Designing a nanobody against an archaeal restriction endonuclease

Target, a restriction endonuclease from Archaea: MEEEQDLKDLAASFLIPFLKEDRKKVKMIKDVKRETKNGKEYKFDFLILDEELNEEIGVLCKDWNRSISVNVVNSFVKTIKNLDLSFGIMIADKFSGPARVREENCDSLALINRGQMINWLQLKEENLSL

Starting nanobody: QVQLQESGGGLVQAGGSLRLSCTASGRIPIGYNMGWFRQAPGKDREFVAAIHWIGGSTDNAGSVKGRFTISRDNAKNTVYLQMNSLKPEDTAVYYCAAFRKSDRDGGGPNTYWGQGTQVTVSS

Modelled complex:
């Protein structure tokens, strides 16, 4: 059984080229803390700033051995809302069926698994060989 | 702002094929899918096909499933609709769109639209 790439490292490898494909003023900041006006603190593995569109995107990587539940996703959506972020990306190996249903009903949320990131990176490599 | 430009429309005989292209200029907000809608005379605009912003998974309306294929060339910031086995019922103005998941059923206030390209399928 082969060892898989670290999820957070894979996410960084995916997010940078993905976002820079059609964005010119994008910054990615690792290990970021943000506070609400009430002083409640939230942590993200990455915060992505698109200065041209004035978008702020919070990214959490959940490197768990089990499927991510809808309750975890709901908490993340609430965090994105409380911080008035433009979008939230949760990255994990597996998401539960209810979590995927929650994603489909939330425009400010993306749930991205390892396979989706690998597939995108492979497609990008194929386009570069052209 | 995002601008979407369609091309490739025209007149074709039933059973024929057309390939529509949509090129985006400017930046599509994160989380937006791209796709195609169409509007026949006297009818509401309807969903045709979409491609997911990550991973490239696709979704087609039942009426075009198996006949139309959506694809994307990220290097050219372009989305394609390959339309095969065309029928007179496919006659419509075809619109490229960038849209949120919640806006799939007919577009919403946050949807970016192209100007449309006419597809006419003669019998």
């Amino acid at each position: 059984m082969e060892e898989e790439q670290d999820l957070k490292d894979l996410a960084a490898s995916f997010l940078i080229p993905f976002l820079k494909e059609d964005r010119k003023k994008v910054k990615m900041i690792k290990d970021v803390k943000r506070e609400t006006k009430n002083g409640k603190e939230y942590k993200f593995d990455f915060l992505i700033l698109d200065e041209e569109l004035n978008e702020e995107i919070g990214v959490l990587c959940k490197d768990w051995n089990r499927s991510i539940s809808v309750n975890v996703v709901n908490s993340f959506v609430k965090t994105i809302k409380n911080l008035d972020l433009s979008f939230g990306i949760m990255i994990a190996d597996k998401f539960s069926g209810p979590a995927r249903v929650r994603e489909e009903n939330c425009d400010s949320l993306a749930l991205i698994n390892r396979g989706q990131m690998i597939n995108w990176l492979q497609l990008k490599e194929e386009n570069l060989s052209l | 702002q995002v601008q979407l430009q369609e091309s490739g429309g025209g007149l074709v005989q039933a059973g024929g094929s057309l390939r529509l292209s949509c090129t985006a200029s400017g930046r599509i907000p994160i989380g937006y899918n791209m796709g195609w809608f169409r509007q026949a005379p006297g009818k509401d605009r309807e969903f045709v096909a979409a491609i997911h912003w990550i991973g490239g998974s696709t979704d087609n309306a039942g009426s075009v499933k198996g006949r139309f294929t959506i694809s994307r060339d990220n290097a050219k910031n372009t989305v394609y609709l390959q339309m095969n086995s065309l029928k007179p019922e496919d006659t419509a103005v075809y619109y490229c769109a960038a849209f949120r998941k919640s806006d799939r059923d007919g577009g919403g206030p946050n949807t970016y639209w192209g100007q449309g390209t006419q597809v006419t399928v003669s019998s």

All structures and effects on binding described here were computed, and none has been tested by experiment.

1. P29Y, in the nanobody's CDR1, was predicted to be very harmful. Proline had only grazed target R23, L53 and E55, and the tyrosine design could not be placed reliably on the target. With so little contact to lose, proline may have mattered through the shape it gave the loop. The starting design remained the baseline.

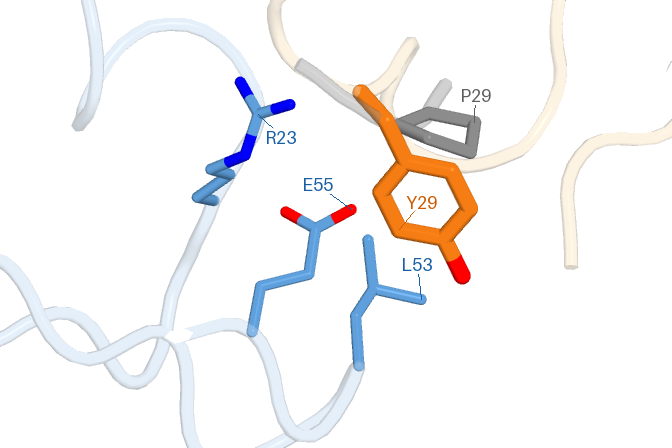
P29Y overlaid on the baseline's pose, with the old side chain gray, the new one orange and target R23, L53 and E55 blue. In every panel, a dashed line is a polar contact in that particular model; the discussion ignores those that don't recur across predictions.

2. R27K, also in CDR1, left predicted binding about the same and was not kept. Arginine had rested against target D22, R23, E52 and L53, forming salt bridges with D50 and E52. Lysine retained the E52 bridge and the packing with E52 and L53, which apparently sufficed.

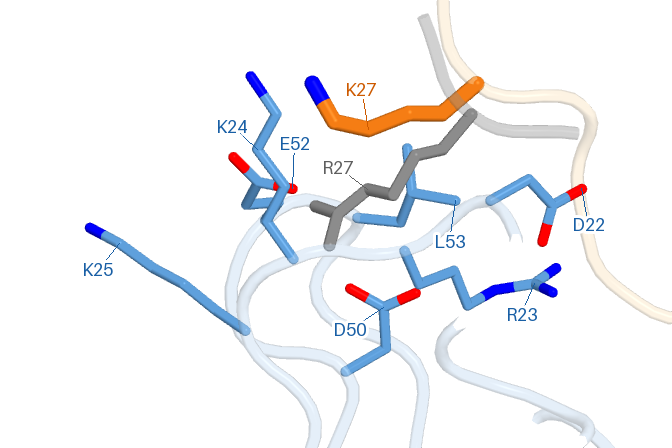
R27K with target D22, R23, D50, E52 and L53.

3. R100Y, in CDR3, made the nanobody far less likely to bind, by the model. Arginine had lain against target D107 in a salt bridge, which neutral tyrosine cannot form. Losing the charge is a plausible cause, but no dependable pose emerged to confirm it. The baseline stood.

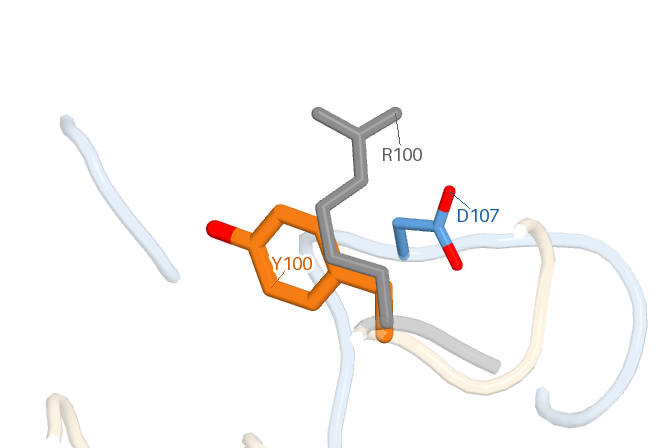
R100Y overlaid on the baseline's pose, beside target D107.

4. With W53V, in CDR2, the design was predicted to bind more tightly and became the baseline. Tryptophan had packed against target F18, F87 and A110, whereas valine only brushed F18 and R23, so local contacts do not explain the gain. The smaller residue may have let the nanobody settle differently: binder I30 gained packing and a backbone hydrogen bond with target E55, and binder H52 bonded to target E104. In exchange, binder R27 lost its bridge to target D50, and binder I54 left target I112.

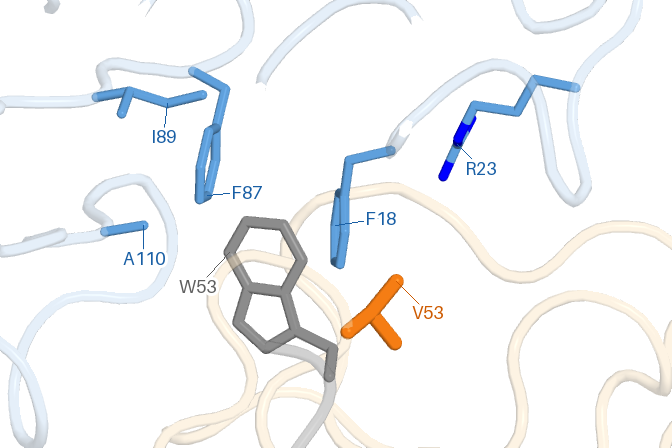
W53V with target F18, R23, F87 and A110.

5. P29H was predicted to destabilize the complex and was dropped. Unlike the lightly touching proline, histidine packed against target E55 and hydrogen-bonded to it. However, binder R27 lost its packing with target D22, as did binder R100 with target D107. A new bond perhaps could not replace proline's restraint on the backbone.

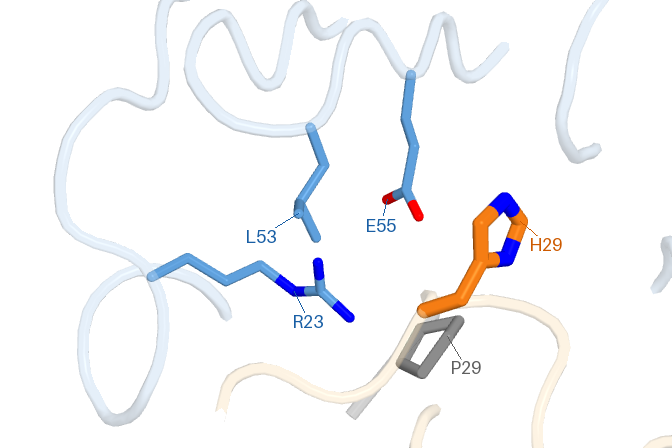
P29H with target R23, L53 and E55.

6. The CDR2 change G55N gave weaker predicted binding and was set aside. Asparagine kept glycine's backbone hydrogen bond to target Q116 and added a bond to E103. Elsewhere, binder H52 lost its bond to target E104, while binder R27 left target D22 and approached the like-charged K24. Making room for a side chain may have shifted the wider interface.

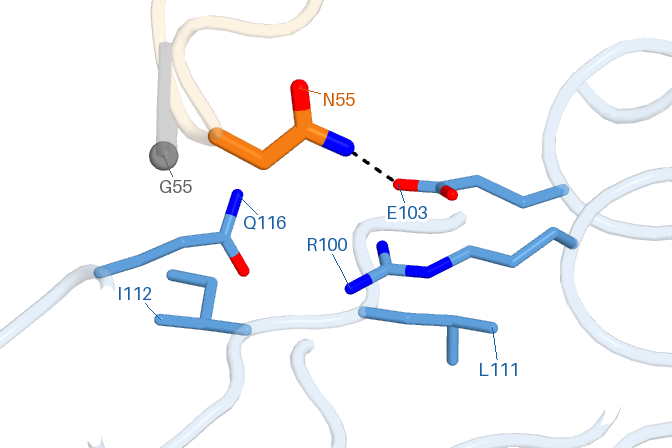
G55N with target E103, I112 and Q116.

7. P29E was predicted to bind far more weakly than the baseline. Glutamate only skimmed target R23 and E55, much as proline had. Binder S57 lost its hydrogen bond to target Q116, but binder R27 regained its bridge to target D50, so the contacts explain little. Loop shape again seems relevant, possibly compounded by placing an acid near target E55. Proline stayed.

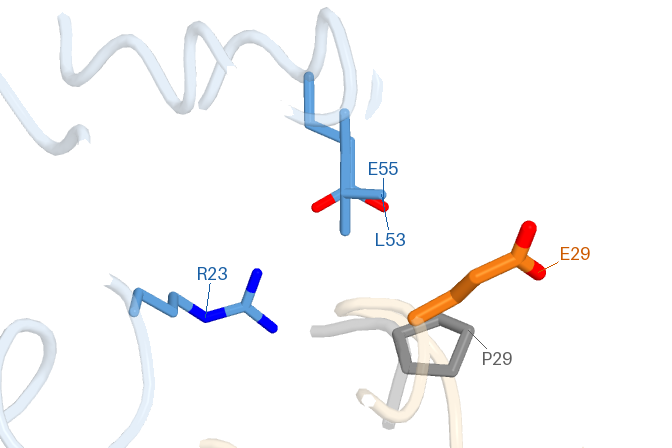
P29E with target R23, L53 and E55.

8. R100K was predicted to be harmless, though it offered no gain and was not adopted. In this baseline, arginine lay against target D107 without a salt bridge, and lysine did likewise. Together with the tyrosine result, this suggests that a flexible, positive side chain suits this acidic spot.

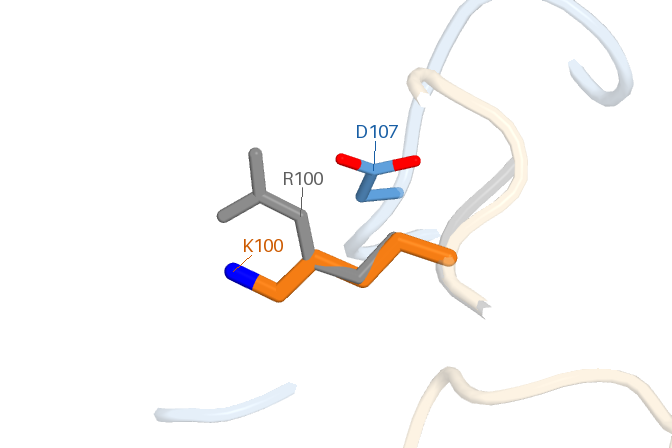
R100K with target D107.

9. I30Y, in CDR1, was predicted to stabilize the complex and joined W53V in the baseline. Isoleucine had contacted target E55, I57 and F87, with a backbone hydrogen bond to E55. Tyrosine gave up E55, kept I57 and F87, and reached R23, D50 and L53, hydrogen-bonding to D50. Its ring and hydroxyl probably suited this boundary between hydrophobic and charged surface.

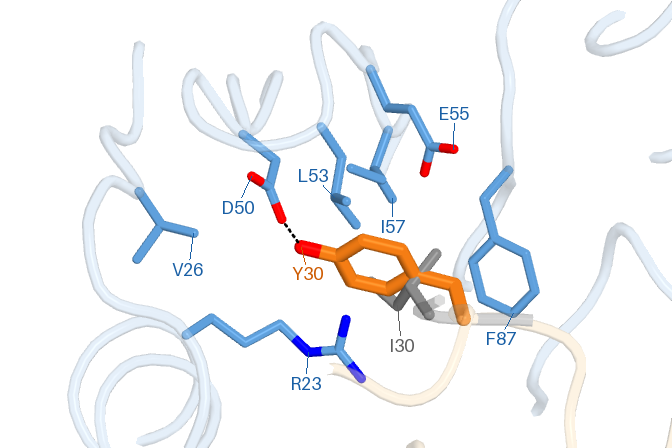
I30Y with target R23, D50, L53, E55, I57 and F87.

10. By the model, I54T in CDR2 made binding much less likely, and it was discarded. Isoleucine had nestled against target F87, I89 and A110, but threonine reached only F87. Binder H52 and S57 also lost hydrogen bonds to target E104 and Q116, respectively. The smaller, more polar residue was probably a poor filler for this hydrophobic patch.

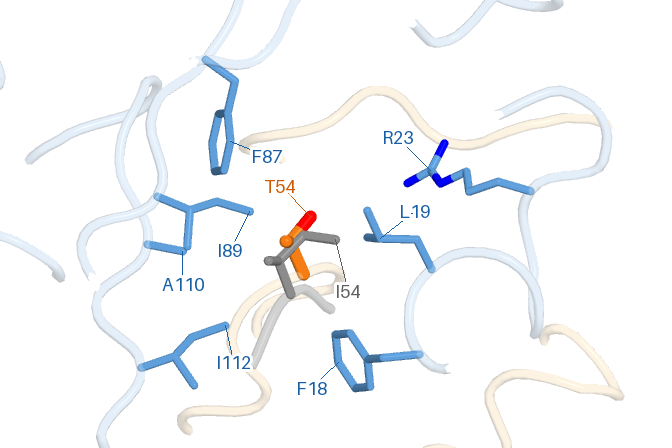
I54T with target F87, I89 and A110.

11. I54Y was predicted to destabilize the complex greatly, so isoleucine stayed. Tyrosine kept target F87, traded I89 and A110 for F18 and L19, and hydrogen-bonded to R23. The neighboring bonds lost with threonine disappeared here too. The site thus seemed to need a particular shape as well as nonpolar surface.

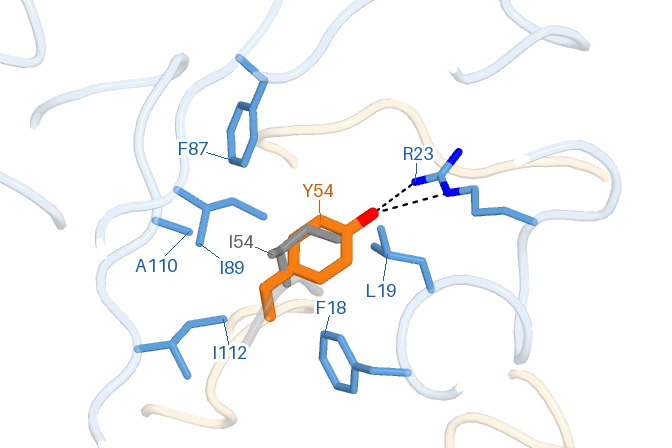
I54Y with target F18, L19, R23, F87, I89 and A110.

12. The G55W design was predicted to bind much more weakly and was not retained. Glycine's backbone bond to target Q116 gave way to packing against F18, I89, A110 and I112. Tryptophan thereby entered ground that binder I54 had occupied, and I54 moved from target F87 to F18. As with asparagine, adding a side chain appeared to disturb the neighbors.

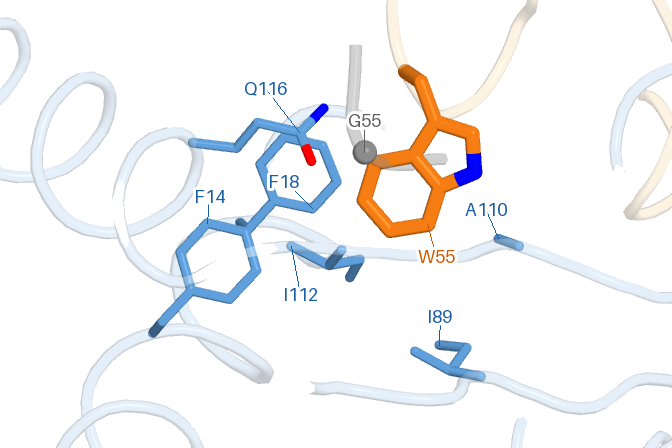
G55W with target F18, I89, A110, I112 and Q116.

13. S102D, in CDR3, was predicted to be harmful and was rejected. Serine had hydrogen-bonded to target D107 through its backbone and side chain. Aspartate still touched D107 but replaced those bonds with a like charge, and binder K101 lost its backbone bond to the same residue. Repulsion and lost bonding are the likely causes.

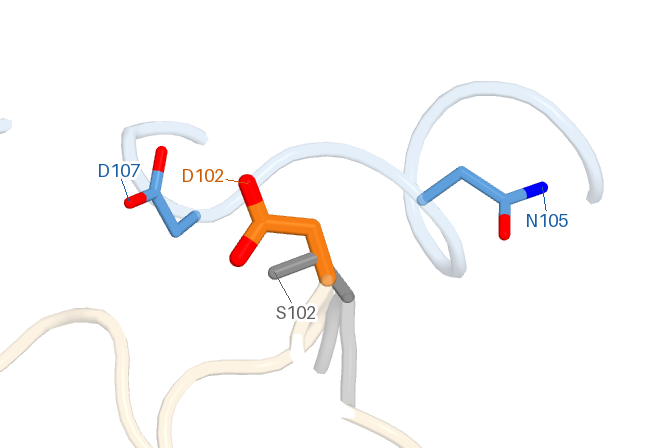
S102D with target N105 and D107.

14. S57G, in CDR2, made little difference to predicted binding, and the baseline stood. Serine had hydrogen-bonded to target Q116, which glycine scarcely reached. The bond therefore appeared dispensable, and its loss alone probably did not explain the earlier setbacks.

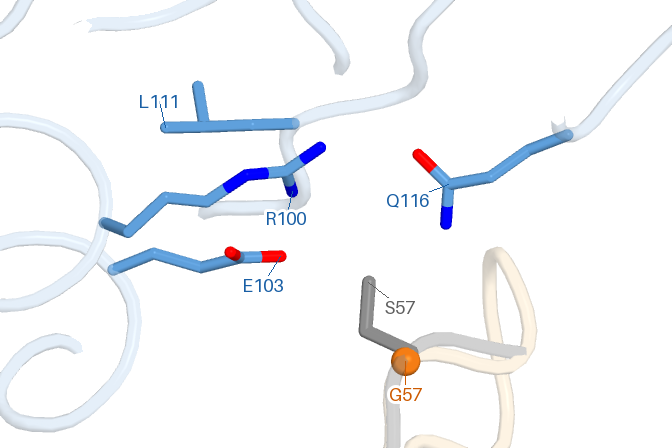
S57G with target E103, L111 and Q116.

15. With I54D, the nanobody was far less likely to bind, by the model, and the change was dropped. Isoleucine had covered target F87, I89 and A110, while the aspartate design yielded no trustworthy pose. Burying a charge among such residues is costly, which fits the inference that this position needs a well-fitting hydrophobic group.

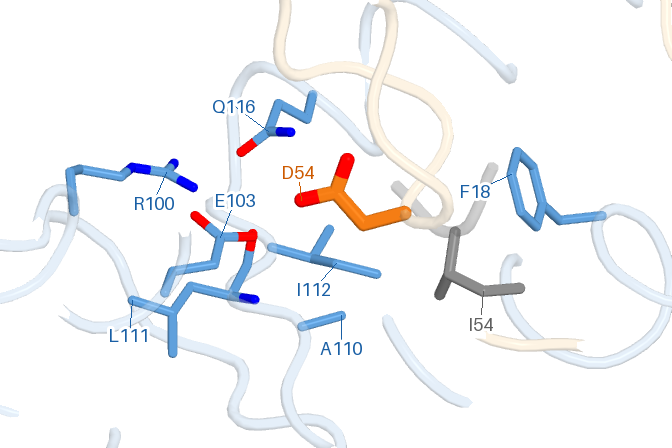
I54D overlaid on the baseline's pose, with target F18, A110, I112 and Q116.

16. The CDR2 change H52Y was predicted to be harmless but no improvement, so histidine remained. Tyrosine kept the packing against target E103 and gave up histidine's hydrogen bonds to E103 and E104, while binder K101 gained contact with target E104. Those bonds either contributed little or were compensated.

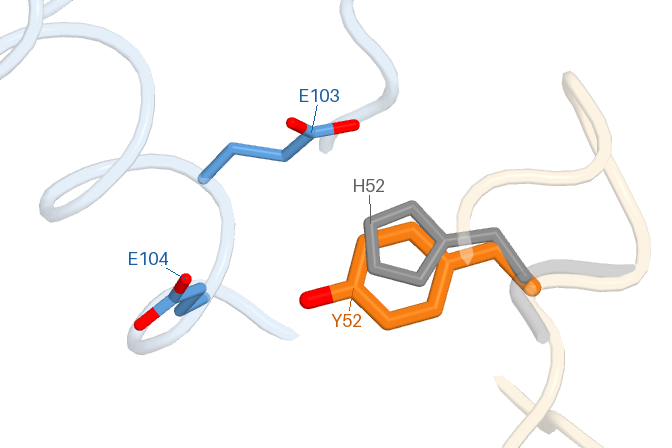
H52Y with target E103 and E104.

17. V53W, restoring the starting residue, was predicted to be helpful and was kept. Valine had hardly met target F18, D22 and R23, whereas tryptophan lay against F18, L19 and F87. Binder Y30 and I54 both left target F87, with Y30 gaining packing and a backbone bond at target E55, and I54 reaching target F14. Valine had been favored when binder position 30 was isoleucine, so the two positions appear coupled, perhaps through their shared access to target F87.

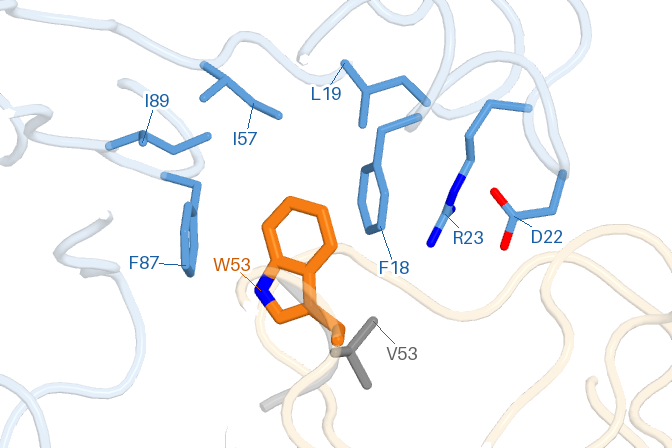
V53W with target F18, L19, D22, R23 and F87.

Design 17 was the best overall and was predicted to bind far more tightly than the start. Because the changes at position 53 canceled, it differed from the start only by I30Y.

Final nanobody: QVQLQESGGGLVQAGGSLRLSCTASGRIPYGYNMGWFRQAPGKDREFVAAIHWIGGSTDNAGSVKGRFTISRDNAKNTVYLQMNSLKPEDTAVYYCAAFRKSDRDGGGPNTYWGQGTQVTVSS

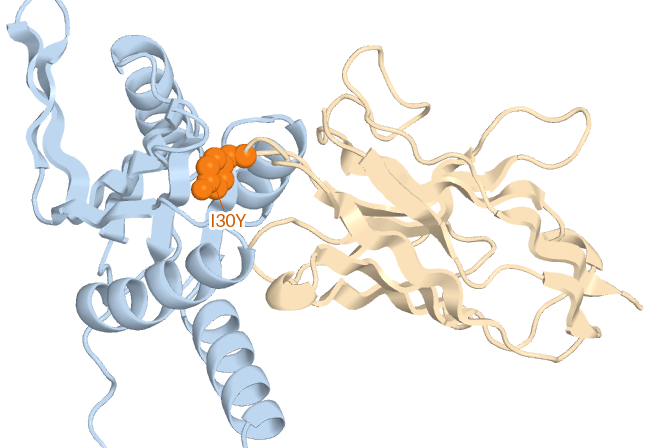
The whole final complex, with the target pale blue, the binder pale orange and the I30Y side chain as orange spheres.

The predictions favor a binder that covers the target's hydrophobic patch and pairs with the acidic residues around it. In CDR1, they favor tyrosine at 30, spanning target I57 and D50, and proline at 29, with either arginine or lysine at 27 facing target E52. In CDR2, they favor isoleucine at 54 against target F14, F18 and I112, glycine at 55 beside target Q116 and, given Y30, tryptophan at 53 against target F18, L19 and F87. In CDR3, they favor a positive residue at 100 and serine at 102, both facing target D107. Binder K101 bonded to the backbone of target E103, C106 and L109, but was never varied.

Binder positions 52 and 57 tolerated the changes tried. The predictions argue against replacing binder P29, adding a side chain at 55, putting a polar, charged or bulky aromatic residue at 54, swapping the positive residue at 100 for tyrosine, or placing an acid beside target D107.